Engineer: The target is the gas vesicle protein GvpG from Flavobacterium, and the site lies on its helices. The binder is an antibody Fv.

Target sequence: MVKTQLQEVFGKLSPYVKNRVMPVIDILLERAEDLDSMNRKDNVDYYEDELESIMKEVRKIKYIEDQWQIMNAKLKNN

Starting design: VH: EVQLVQSGAEVKKPGESLKISCKGSGYTFTNYNIGWVRQMPGKGLEWMGIINPLNSKTRYSPSFQGQVTISADKSITTAYLQWSSLKASDTAMYYCARVDRSRASYIFDLWGQGTLVTVSS VL: DIVMTQTPLSSPVTLGQPASISCRSSQSLELFGEFPFLSWLQQRPGQPPRLLIYETSKRHSGVPDRFSGSGAGTDFTLKISRVEAEDVGVYYCMQTLQEPFTFGGGTKVEIK

Computed backbone of the complex, before any changes:
């Protein structure tokens, strides 16, 4: 299920990033739940377009997390 | 044509019940949320709540929690706002709005024409 | 609750001249500069609200390019480059970052 896969991804986020992007996470989980509830075979183009749209936003969150991890690692080494 | 059409104006007395409707057409109803917004006479806009008509999950502004019920019937592409017991202070214009959730934020991109509710003793 | 403060309350303008409306939020409406949560609505006299701008600066379909939005953090601006008679009405900013979603108090644009 798309929702479960996103929950696993968001569960790996640092608490700092997760708390600050929670409003986006909540919308993306709502959208994923909607995808999981539809008949994919009757809606192939919509399903694939919506999934890619969701993943675009997830990639933005992952980029933010990566930048925070880099900054956090520099602070620890200093 | 993509539109939201609301039920007609209502004149009611305090203590009466009321259910007003918002029918969406020209788009896939369950791909969007429906929000309700109050505008008291001569005043600004107040968000009342939002429903996802696909799963009927509903959220309310704290100011309206327990004061109104938001519901939807996706089989007839209609959302509802209802009161069990109207007060004179419920006199206002009520708008439904389509809420685009296909982005990272909610966007209220299409509005109904409004339903005037007048509650007087 | 996020408080949205609009200024001015009223903006009388001469036809063809610019108008500028300010909206300030009690907390940032942007997350890491990537996720803006600010919209602008227009309400013409006797009409429902209409979406003009979403995500701070993106014009909704069918909105003339004389309308532009800008801003960051807590400070946002709607500009009308050349006011036309049809632009008379009340303009609201709206945040959708945090429930309850909240609106500014409105700015009335009128022709003087």
């Amino acid at each position: 299920m798309v929702k479960t896969q996103l929950q696993e991804v968001f569960g790996k986020l640092s608490p700092y990033v997760k708390n600050r992007v929670m409003p986006v996470i909540d919308i993306l989980l709502e959208r994923a739940e909607d995808l999981d509830s539809m008949n994919r075979k009757d809606n192939v183009d919509y399903y694939e377009d919506e999934l890619e749209s969701i993943m675009k936003e997830v990639r933005k969150i992952k980029y933010i997390e990566d930048q925070w991890q880099i900054m956090n690692a520099k602070l620890k080494n200093n | 044509e993509v539109q939201l059409v609301q039920s007609g104006a209502e004149v009611k007395k305090p203590g009466e019940s009321l259910k007003i409707s918002c029918k969406g057409s020209g788009y896939t109803f369950t791909n969007y949320n429906i929000g309700w917004v109050r505008q008291m006479p001569g005043k600004g806009l107040e968000w009342m709540g939002i429903i996802n008509p696909l799963n009927s999950k509903t959220r309310y502004s704290p100011s309206f929690q327990g004061q109104v019920t938001i519901s939807a019937d996706k089989s007839i592409t209609t959302a509802y706002l209802q009161w069990s017991s109207l007060k004179a202070s419920d006199t206002a214009m009520y708008y439904c709005a389509r809420v685009d959730r296909s982005r990272a934020s909610y966007i209220f991109d299409l509005w109904g024409q409004g339903t005037l509710v007048t509650v007087s003793s | 609750d996020i408080v949205m403060t609009q200024t001015p309350l009223s903006s009388p303008v001469t036809l063809g001249q610019p108008a500028s409306i300010s909206c300030r939020s009690s907390q940032s409406l942007e997350l890491f500069g990537e996720f803006p949560f600010l919209s602008w609505l227009q309400q013409r006299p006797g009409q429902p609200p209409r979406l003009l701008i979403y995500e701070t600066s993106k014009r909704h379909s069918g909105v003339p390019d004389r309308f532009s939005g800008s801003g960051a953090g807590t400070d946002f601006t709607l500009k009308i480059s050349r006011v036309e008679a049809e632009d008379v009405g009340v303009y609201y900013c709206m945040q959708t970052l945090q429930e309850p979603f909240t609106f500014g108090g409105g700015t009335k644009v009128e022709i003087k």

Analyst: Every structure and outcome here comes from computation, not measurement. Binder residues carry HC or LC for heavy or light chain, and numbering is sequential along each chain, without an antibody scheme.

At the start, the HC loops meet a charged patch around target Glu30, Arg31, Glu33 and Asp34. The LC covers a more hydrophobic surface that includes target Pro23, Val24, Ile61 and Ile64.

Engineer: Assess whether LC F35V damages binding to the target.

Analyst: It does; predicted binding suffers badly. In CDR-L1, LC Phe35 rests against target Val24, Lys60, Ile61 and Ile64. The mutant has no reliable pose, perhaps because valine is too short to span those residues.

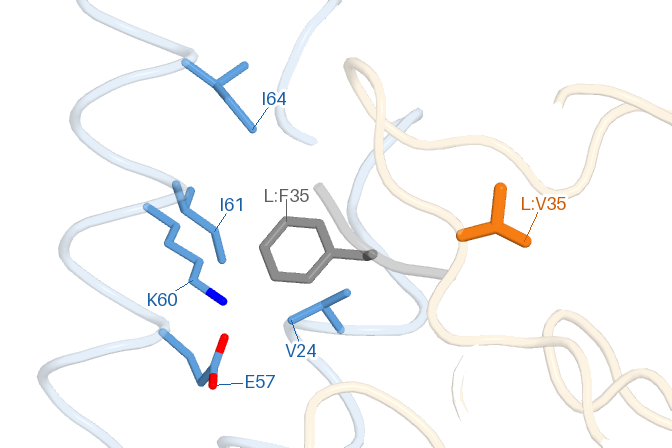
LC F35V laid onto the earlier design's pose, with the old side chain gray, the new one orange, and target Val24, Glu57, Lys60, Ile61 and Ile64 blue. Only one of the repeated predictions is pictured each time, with dashes for its possible hydrogen bonds; the text follows the consensus of the predictions, so the two can differ.

Engineer: How would binding shift if the binder took on LC F37W?

Analyst: It is predicted to weaken sharply. LC Phe37 only grazes target Pro23 and Val24, yet with tryptophan the binder cannot be placed confidently. There may be no room for a larger ring.

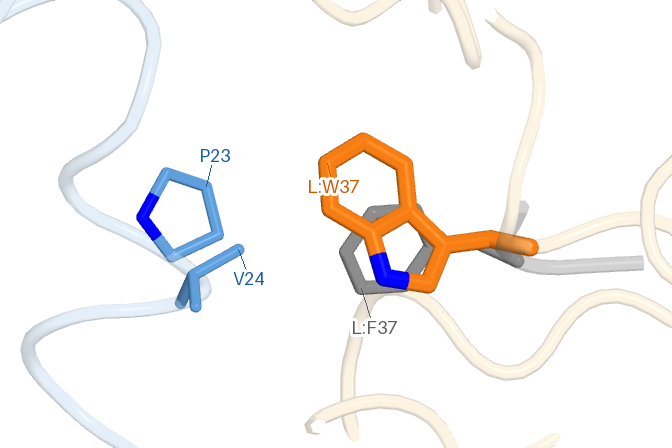
LC F37W beside target Pro23 and Val24.

Engineer: I'm deciding whether to order the HC N52Y mutant. Does it bind better or worse than the best design so far?

Analyst: Worse; predicted binding drops steeply. HC Asn52, in CDR-H2, hydrogen-bonds to target Glu30 and Asp34. Tyrosine leaves no dependable pose, and probably cannot fit where the small amide reaches both carboxylates.

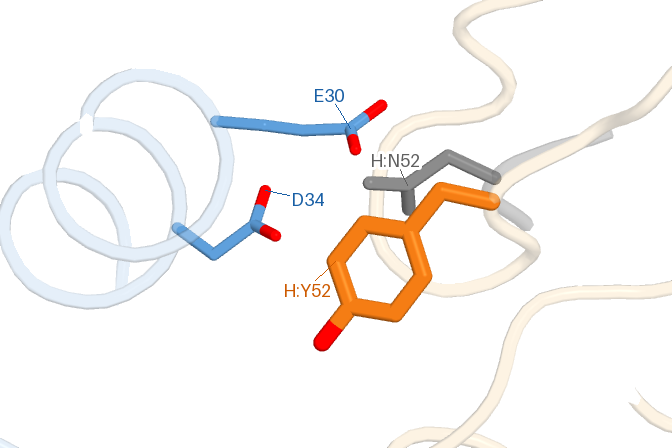
HC N52Y beside target Glu30 and Asp34.

Engineer: Does LC L97V bind more tightly or more loosely than the best design so far?

Analyst: Neither; it is predicted to bind about as well, so the starting design stays. LC Leu97, in CDR-L3, sits against target Pro23. Valine only brushes that ring, while LC Phe37 settles onto target Val24, which may compensate.

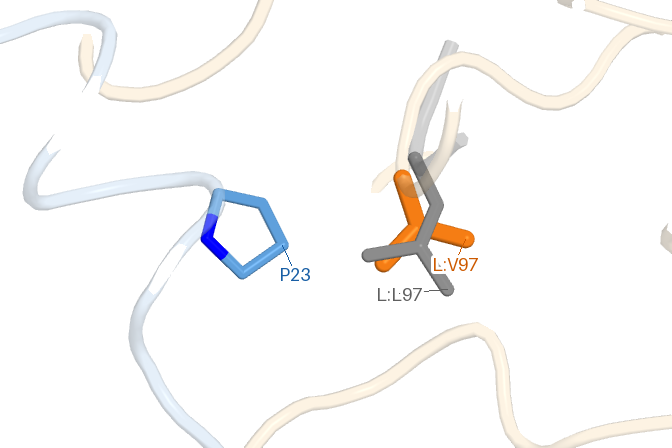
LC L97V beside target Pro23.

Engineer: Assess whether LC E34I damages binding.

Analyst: It doesn't; predicted binding improves greatly, and this becomes the best design so far. In CDR-L1, LC Glu34 touches only target Ile64, whereas isoleucine also lies against target Lys60 and Tyr63. A branched hydrocarbon likely suits the ring and aliphatic stretches there better than a carboxylate does.

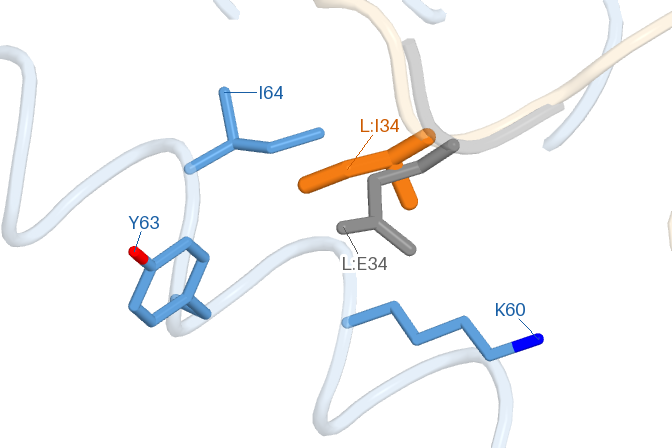
LC E34I among target Lys60, Tyr63 and Ile64.

Engineer: How would binding shift if that design took on LC I34W?

Analyst: It is expected to weaken greatly, so isoleucine stays. Its fit against target Lys60, Tyr63 and Ile64 gives way to an uncertain pose. Hydrophobicity alone seems insufficient, and the indole may be too bulky.

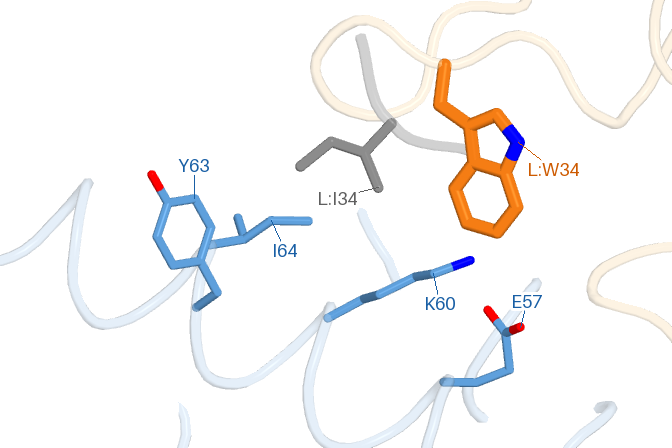
LC I34W among target Glu57, Lys60, Tyr63 and Ile64.

Engineer: I'm considering ordering HC K57R + HC R101Y. Does it bind better or worse?

Analyst: Much worse in the prediction, with no trustworthy pose. HC Lys57 forms a salt bridge with target Glu33. HC Arg101, in CDR-H3, forms one with target Asp34, leans on target Glu30 and makes a backbone hydrogen bond to target Arg31. Removing a positive charge from this acidic patch could be costly, but the pair doesn't separate the two swaps.

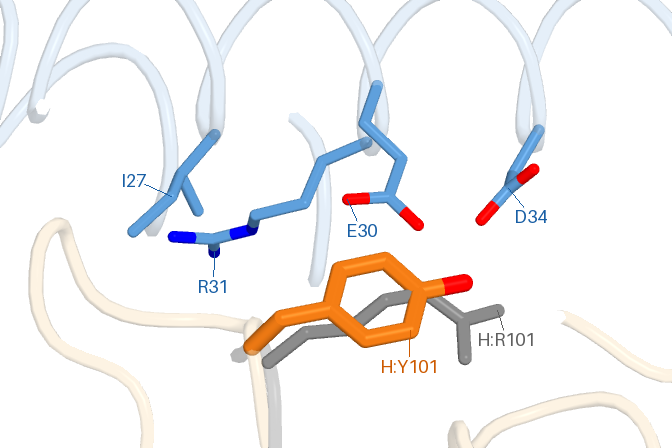
HC R101Y laid onto the earlier pose, with target Ile27, Glu30, Arg31 and Asp34.

Engineer: Tell me whether LC L97D binds more tightly or more loosely.

Analyst: Far more loosely, as modelled. Leucine covers target Pro23, and with aspartate no convincing complex emerges. Since valine is tolerated, the likely trouble is putting a charge against a nonpolar ring.

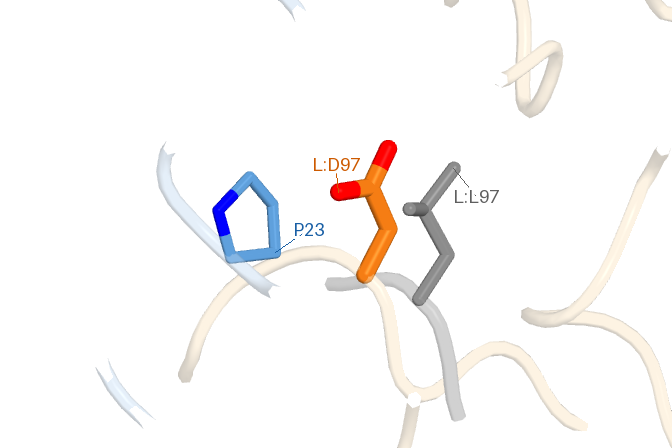
LC L97D beside target Pro23.

Engineer: Assess whether HC A104M + HC Y106I damages binding.

Analyst: It does; computed binding suffers heavily. In CDR-H3, HC Ala104 tucks against target Val24 and Glu57, while HC Tyr106 lies on target Ile27 and hydrogen-bonds to target Glu30. The mutant's placement is unresolved. Methionine may crowd its spot, and isoleucine lacks the hydroxyl, so either or both could be responsible.

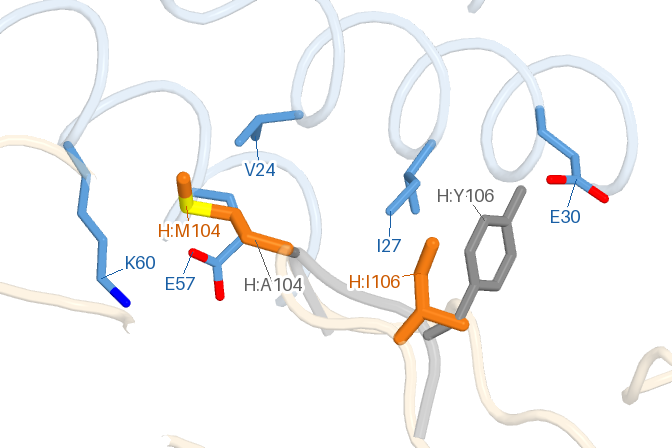
HC A104M + HC Y106I laid onto the earlier pose, with target Val24, Ile27, Glu30, Glu57 and Lys60.

Engineer: How would binding shift with LC F37Y?

Analyst: It is predicted to weaken severely, leaving no reliable pose. LC Phe37 now just skims target Val24, which hardly explains so large a loss. With tryptophan also disfavored, the position may accept neither extra bulk nor a polar group.

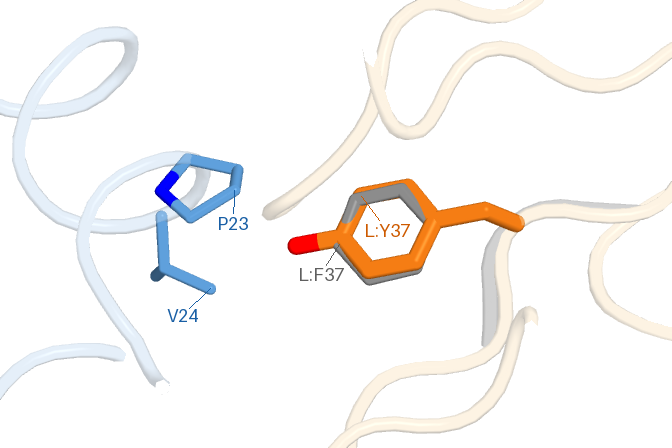
LC F37Y beside target Pro23 and Val24.

Engineer: If I order LC L97I, should I expect better or worse binding?

Analyst: Neither; predicted binding is about the same, and leucine stays. Isoleucine touches target Pro23 more lightly, while LC Phe37 gains contact with that proline and LC Leu31 with target Arg20. The exact aliphatic shape appears to matter little here.

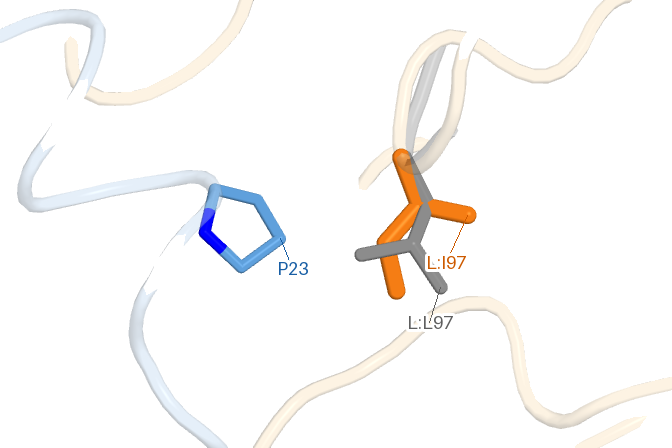
LC L97I beside target Pro23.

Engineer: Does LC L31Y bind more tightly or more loosely than the best design so far?

Analyst: Much more loosely, by the prediction. LC Leu31, in CDR-L1, rests on target Pro23, and the mutant cannot be positioned with confidence. A long, rigid phenol may not fit where leucine does.

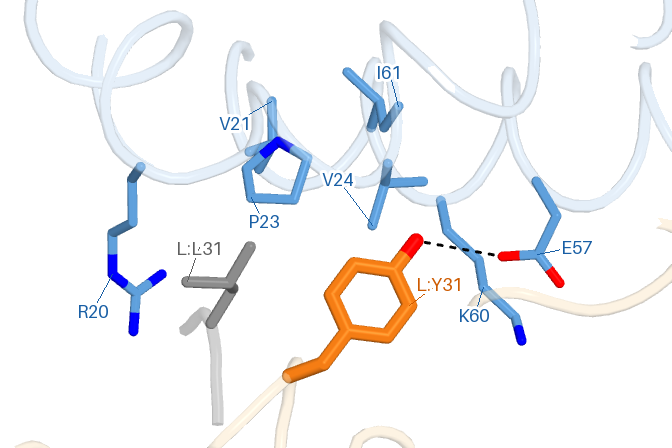
LC L31Y with target residues including Arg20, Val21, Pro23 and Val24.

Engineer: Assess whether HC R101M damages binding.

Analyst: It does; predicted binding suffers greatly, and the pose becomes uncertain. Methionine keeps much of arginine's length but cannot form its salt bridge with target Asp34. This swap stands alone, so it suggests that the charged group matters, consistent with the earlier pair containing tyrosine.

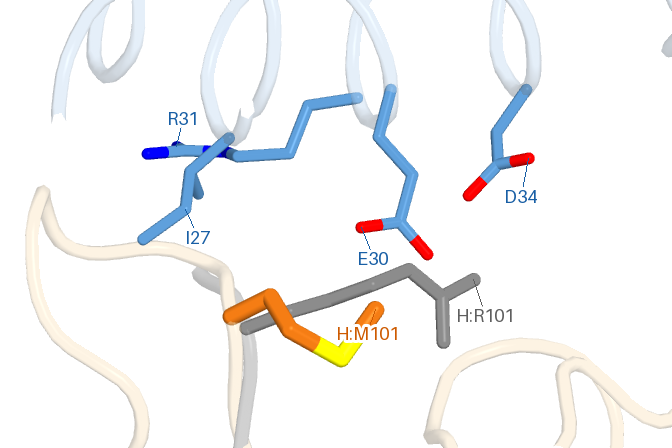
HC R101M laid onto the earlier pose, with target Ile27, Glu30, Arg31 and Asp34.

Engineer: How would binding shift if the binder took on HC N31R?

Analyst: It is predicted to strengthen, and the swap is carried forward with LC E34I. This CDR-H1 position lies against target Tyr46 both before and after, and HC Arg101 gains packing against target Arg31. The longer side chain may cover the tyrosine ring better, though the contacts don't settle the cause.

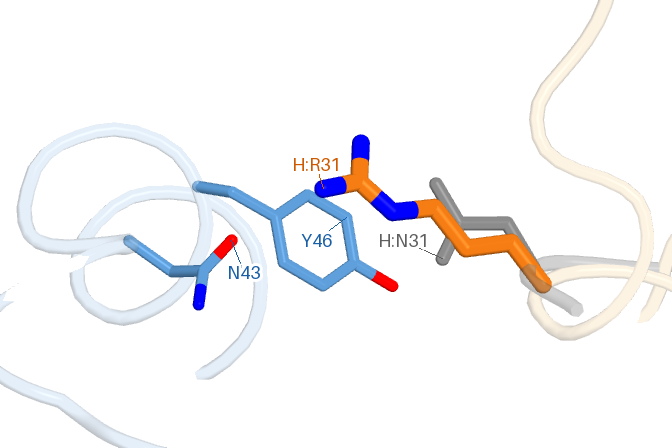
HC N31R beside target Asn43 and Tyr46.

Engineer: I'm weighing LC F35V on this newer design. Does it bind better or worse?

Analyst: Worse; modelled binding drops sharply again. Valine holds no lasting contact where phenylalanine meets target Val24, Lys60, Ile61 and Ile64. HC Arg101 loses its packing and backbone hydrogen bond to target Arg31, and HC Ser102 its backbone bond to target Ser53. LC Leu31 gains target Arg20, but HC Lys57 comes near the like charge of target Lys3. The ring seems to help seat both chains.

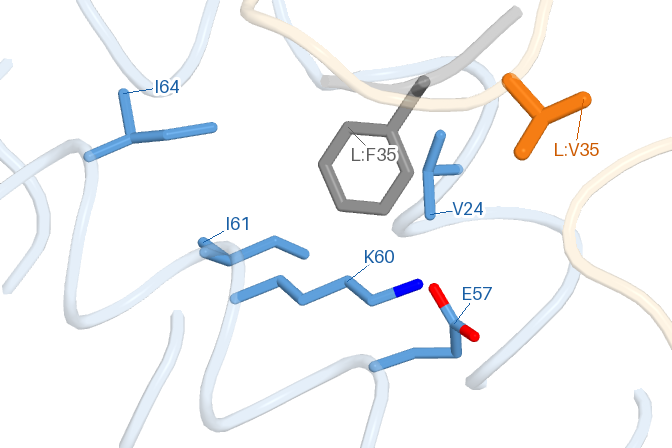
LC F35V among target Val24, Glu57, Lys60, Ile61 and Ile64.

Engineer: Tell me whether HC L54F binds more tightly or more loosely.

Analyst: Neither; it is expected to bind about as well, and isn't kept. HC Leu54, in CDR-H2, touches target Asp34. Phenylalanine also reaches target Ser37 and Met38, and HC Arg31 gains a hydrogen bond to target Asn43. Added contacts need not improve a design.

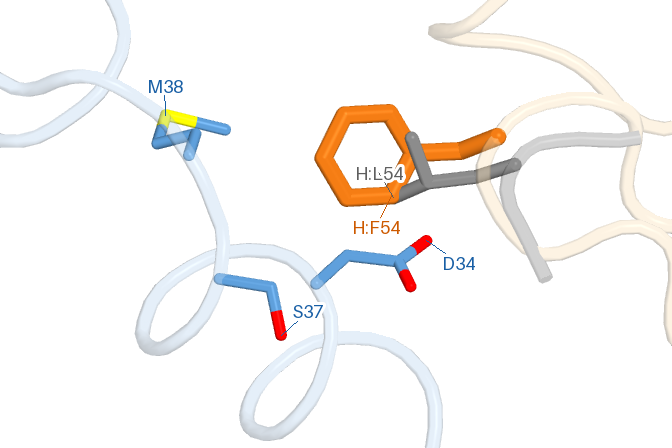
HC L54F beside target Asp34, Ser37 and Met38.

Engineer: Assess whether HC S102W + LC I34Y damages binding.

Analyst: It does; predicted binding suffers badly. HC Ser102 makes backbone hydrogen bonds to target Arg31 and Ser53, whereas tryptophan only leans on the latter. LC Tyr34 gives up target Lys60, Tyr63 and Ile64 and merely grazes target Glu57.

Elsewhere, HC Ala104 loses target Glu57, LC Phe35 loses target Val24, and LC Leu31 moves from target Pro23 to Val21. HC Arg59 gains a salt bridge with target Glu30, and LC Phe37 meets target Pro23. Either large ring could be displacing the binder.

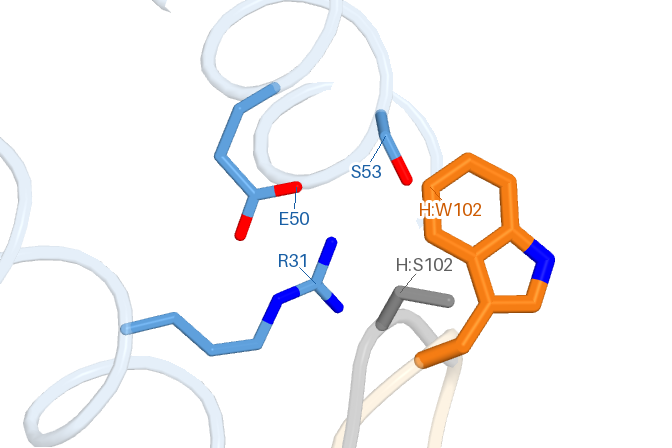
HC S102W beside target Arg31, Glu50 and Ser53.

Engineer: How would binding shift with HC R103G + LC P36K?

Analyst: It is predicted to strengthen, and both swaps are kept. HC Gly103 retains the backbone hydrogen bond that arginine makes to target Arg31. LC position 36 has no persistent target contact as proline or lysine. Target Glu30 gains a salt bridge with HC Arg59 and loses its hydrogen bond with HC Asn52. Less positive charge near target Arg31, or altered loop flexibility, might help, but neither swap can be credited alone.

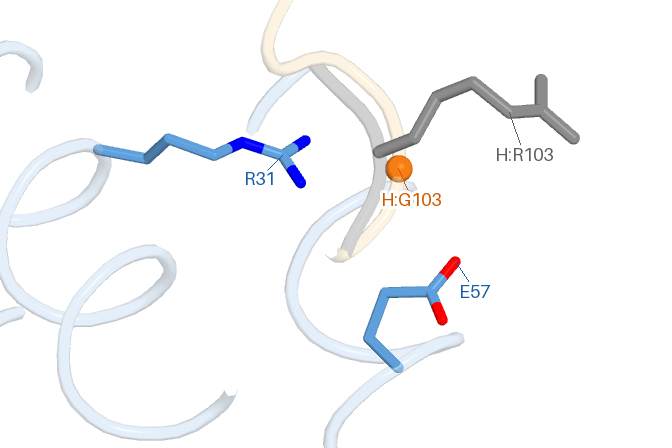
HC R103G beside target Arg31 and Glu57.

Engineer: Which design is best overall?

Analyst: The one carrying HC N31R + HC R103G + LC E34I + LC P36K. Its predicted binding is far better than the start's, and its interface is modelled with confidence.

Final design: VH: EVQLVQSGAEVKKPGESLKISCKGSGYTFTRYNIGWVRQMPGKGLEWMGIINPLNSKTRYSPSFQGQVTISADKSITTAYLQWSSLKASDTAMYYCARVDRSGASYIFDLWGQGTLVTVSS VL: DIVMTQTPLSSPVTLGQPASISCRSSQSLELFGIFKFLSWLQQRPGQPPRLLIYETSKRHSGVPDRFSGSGAGTDFTLKISRVEAEDVGVYYCMQTLQEPFTFGGGTKVEIK

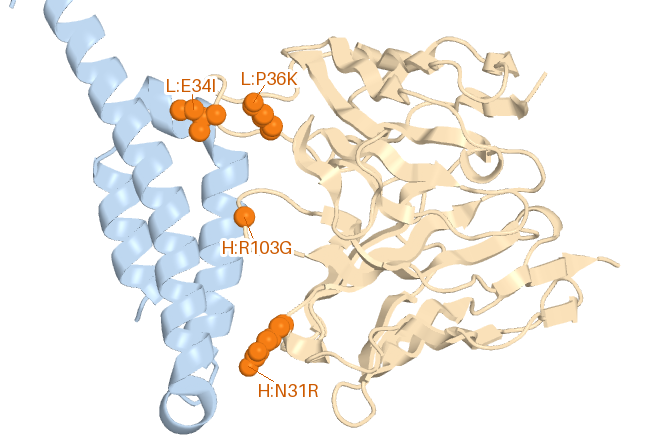
The whole final complex, with the target pale blue, the binder pale orange, and the side chains that differ from the start as orange spheres.

Engineer: What does this target want from a binder?

Analyst: Against target Glu30, Glu33 and Asp34, the predictions favor positive charges and compact hydrogen-bond donors. The evidence is clearest for HC Arg101 and HC Asn52, with HC Asn33, HC Lys57 and HC Arg59 also in contact. They favor HC Arg31 against target Tyr46. Small residues at HC 102 to 104, along with HC Tyr106, feature in the best design, though those positions change only in paired swaps.

On the hydrophobic surface, they favor LC Phe35 across target Val24, Lys60, Ile61 and Ile64, with LC Ile34 beside it and LC Leu31 on target Pro23. LC Phe32 also makes broad contact but is never varied. LC position 97 accepts leucine, isoleucine or valine.

They disfavor shrinking LC Phe35, removing the charge of HC Arg101, placing acids at LC 34 or LC 97, and introducing bulkier aromatics at HC 52, LC 31, LC 34 or LC 37.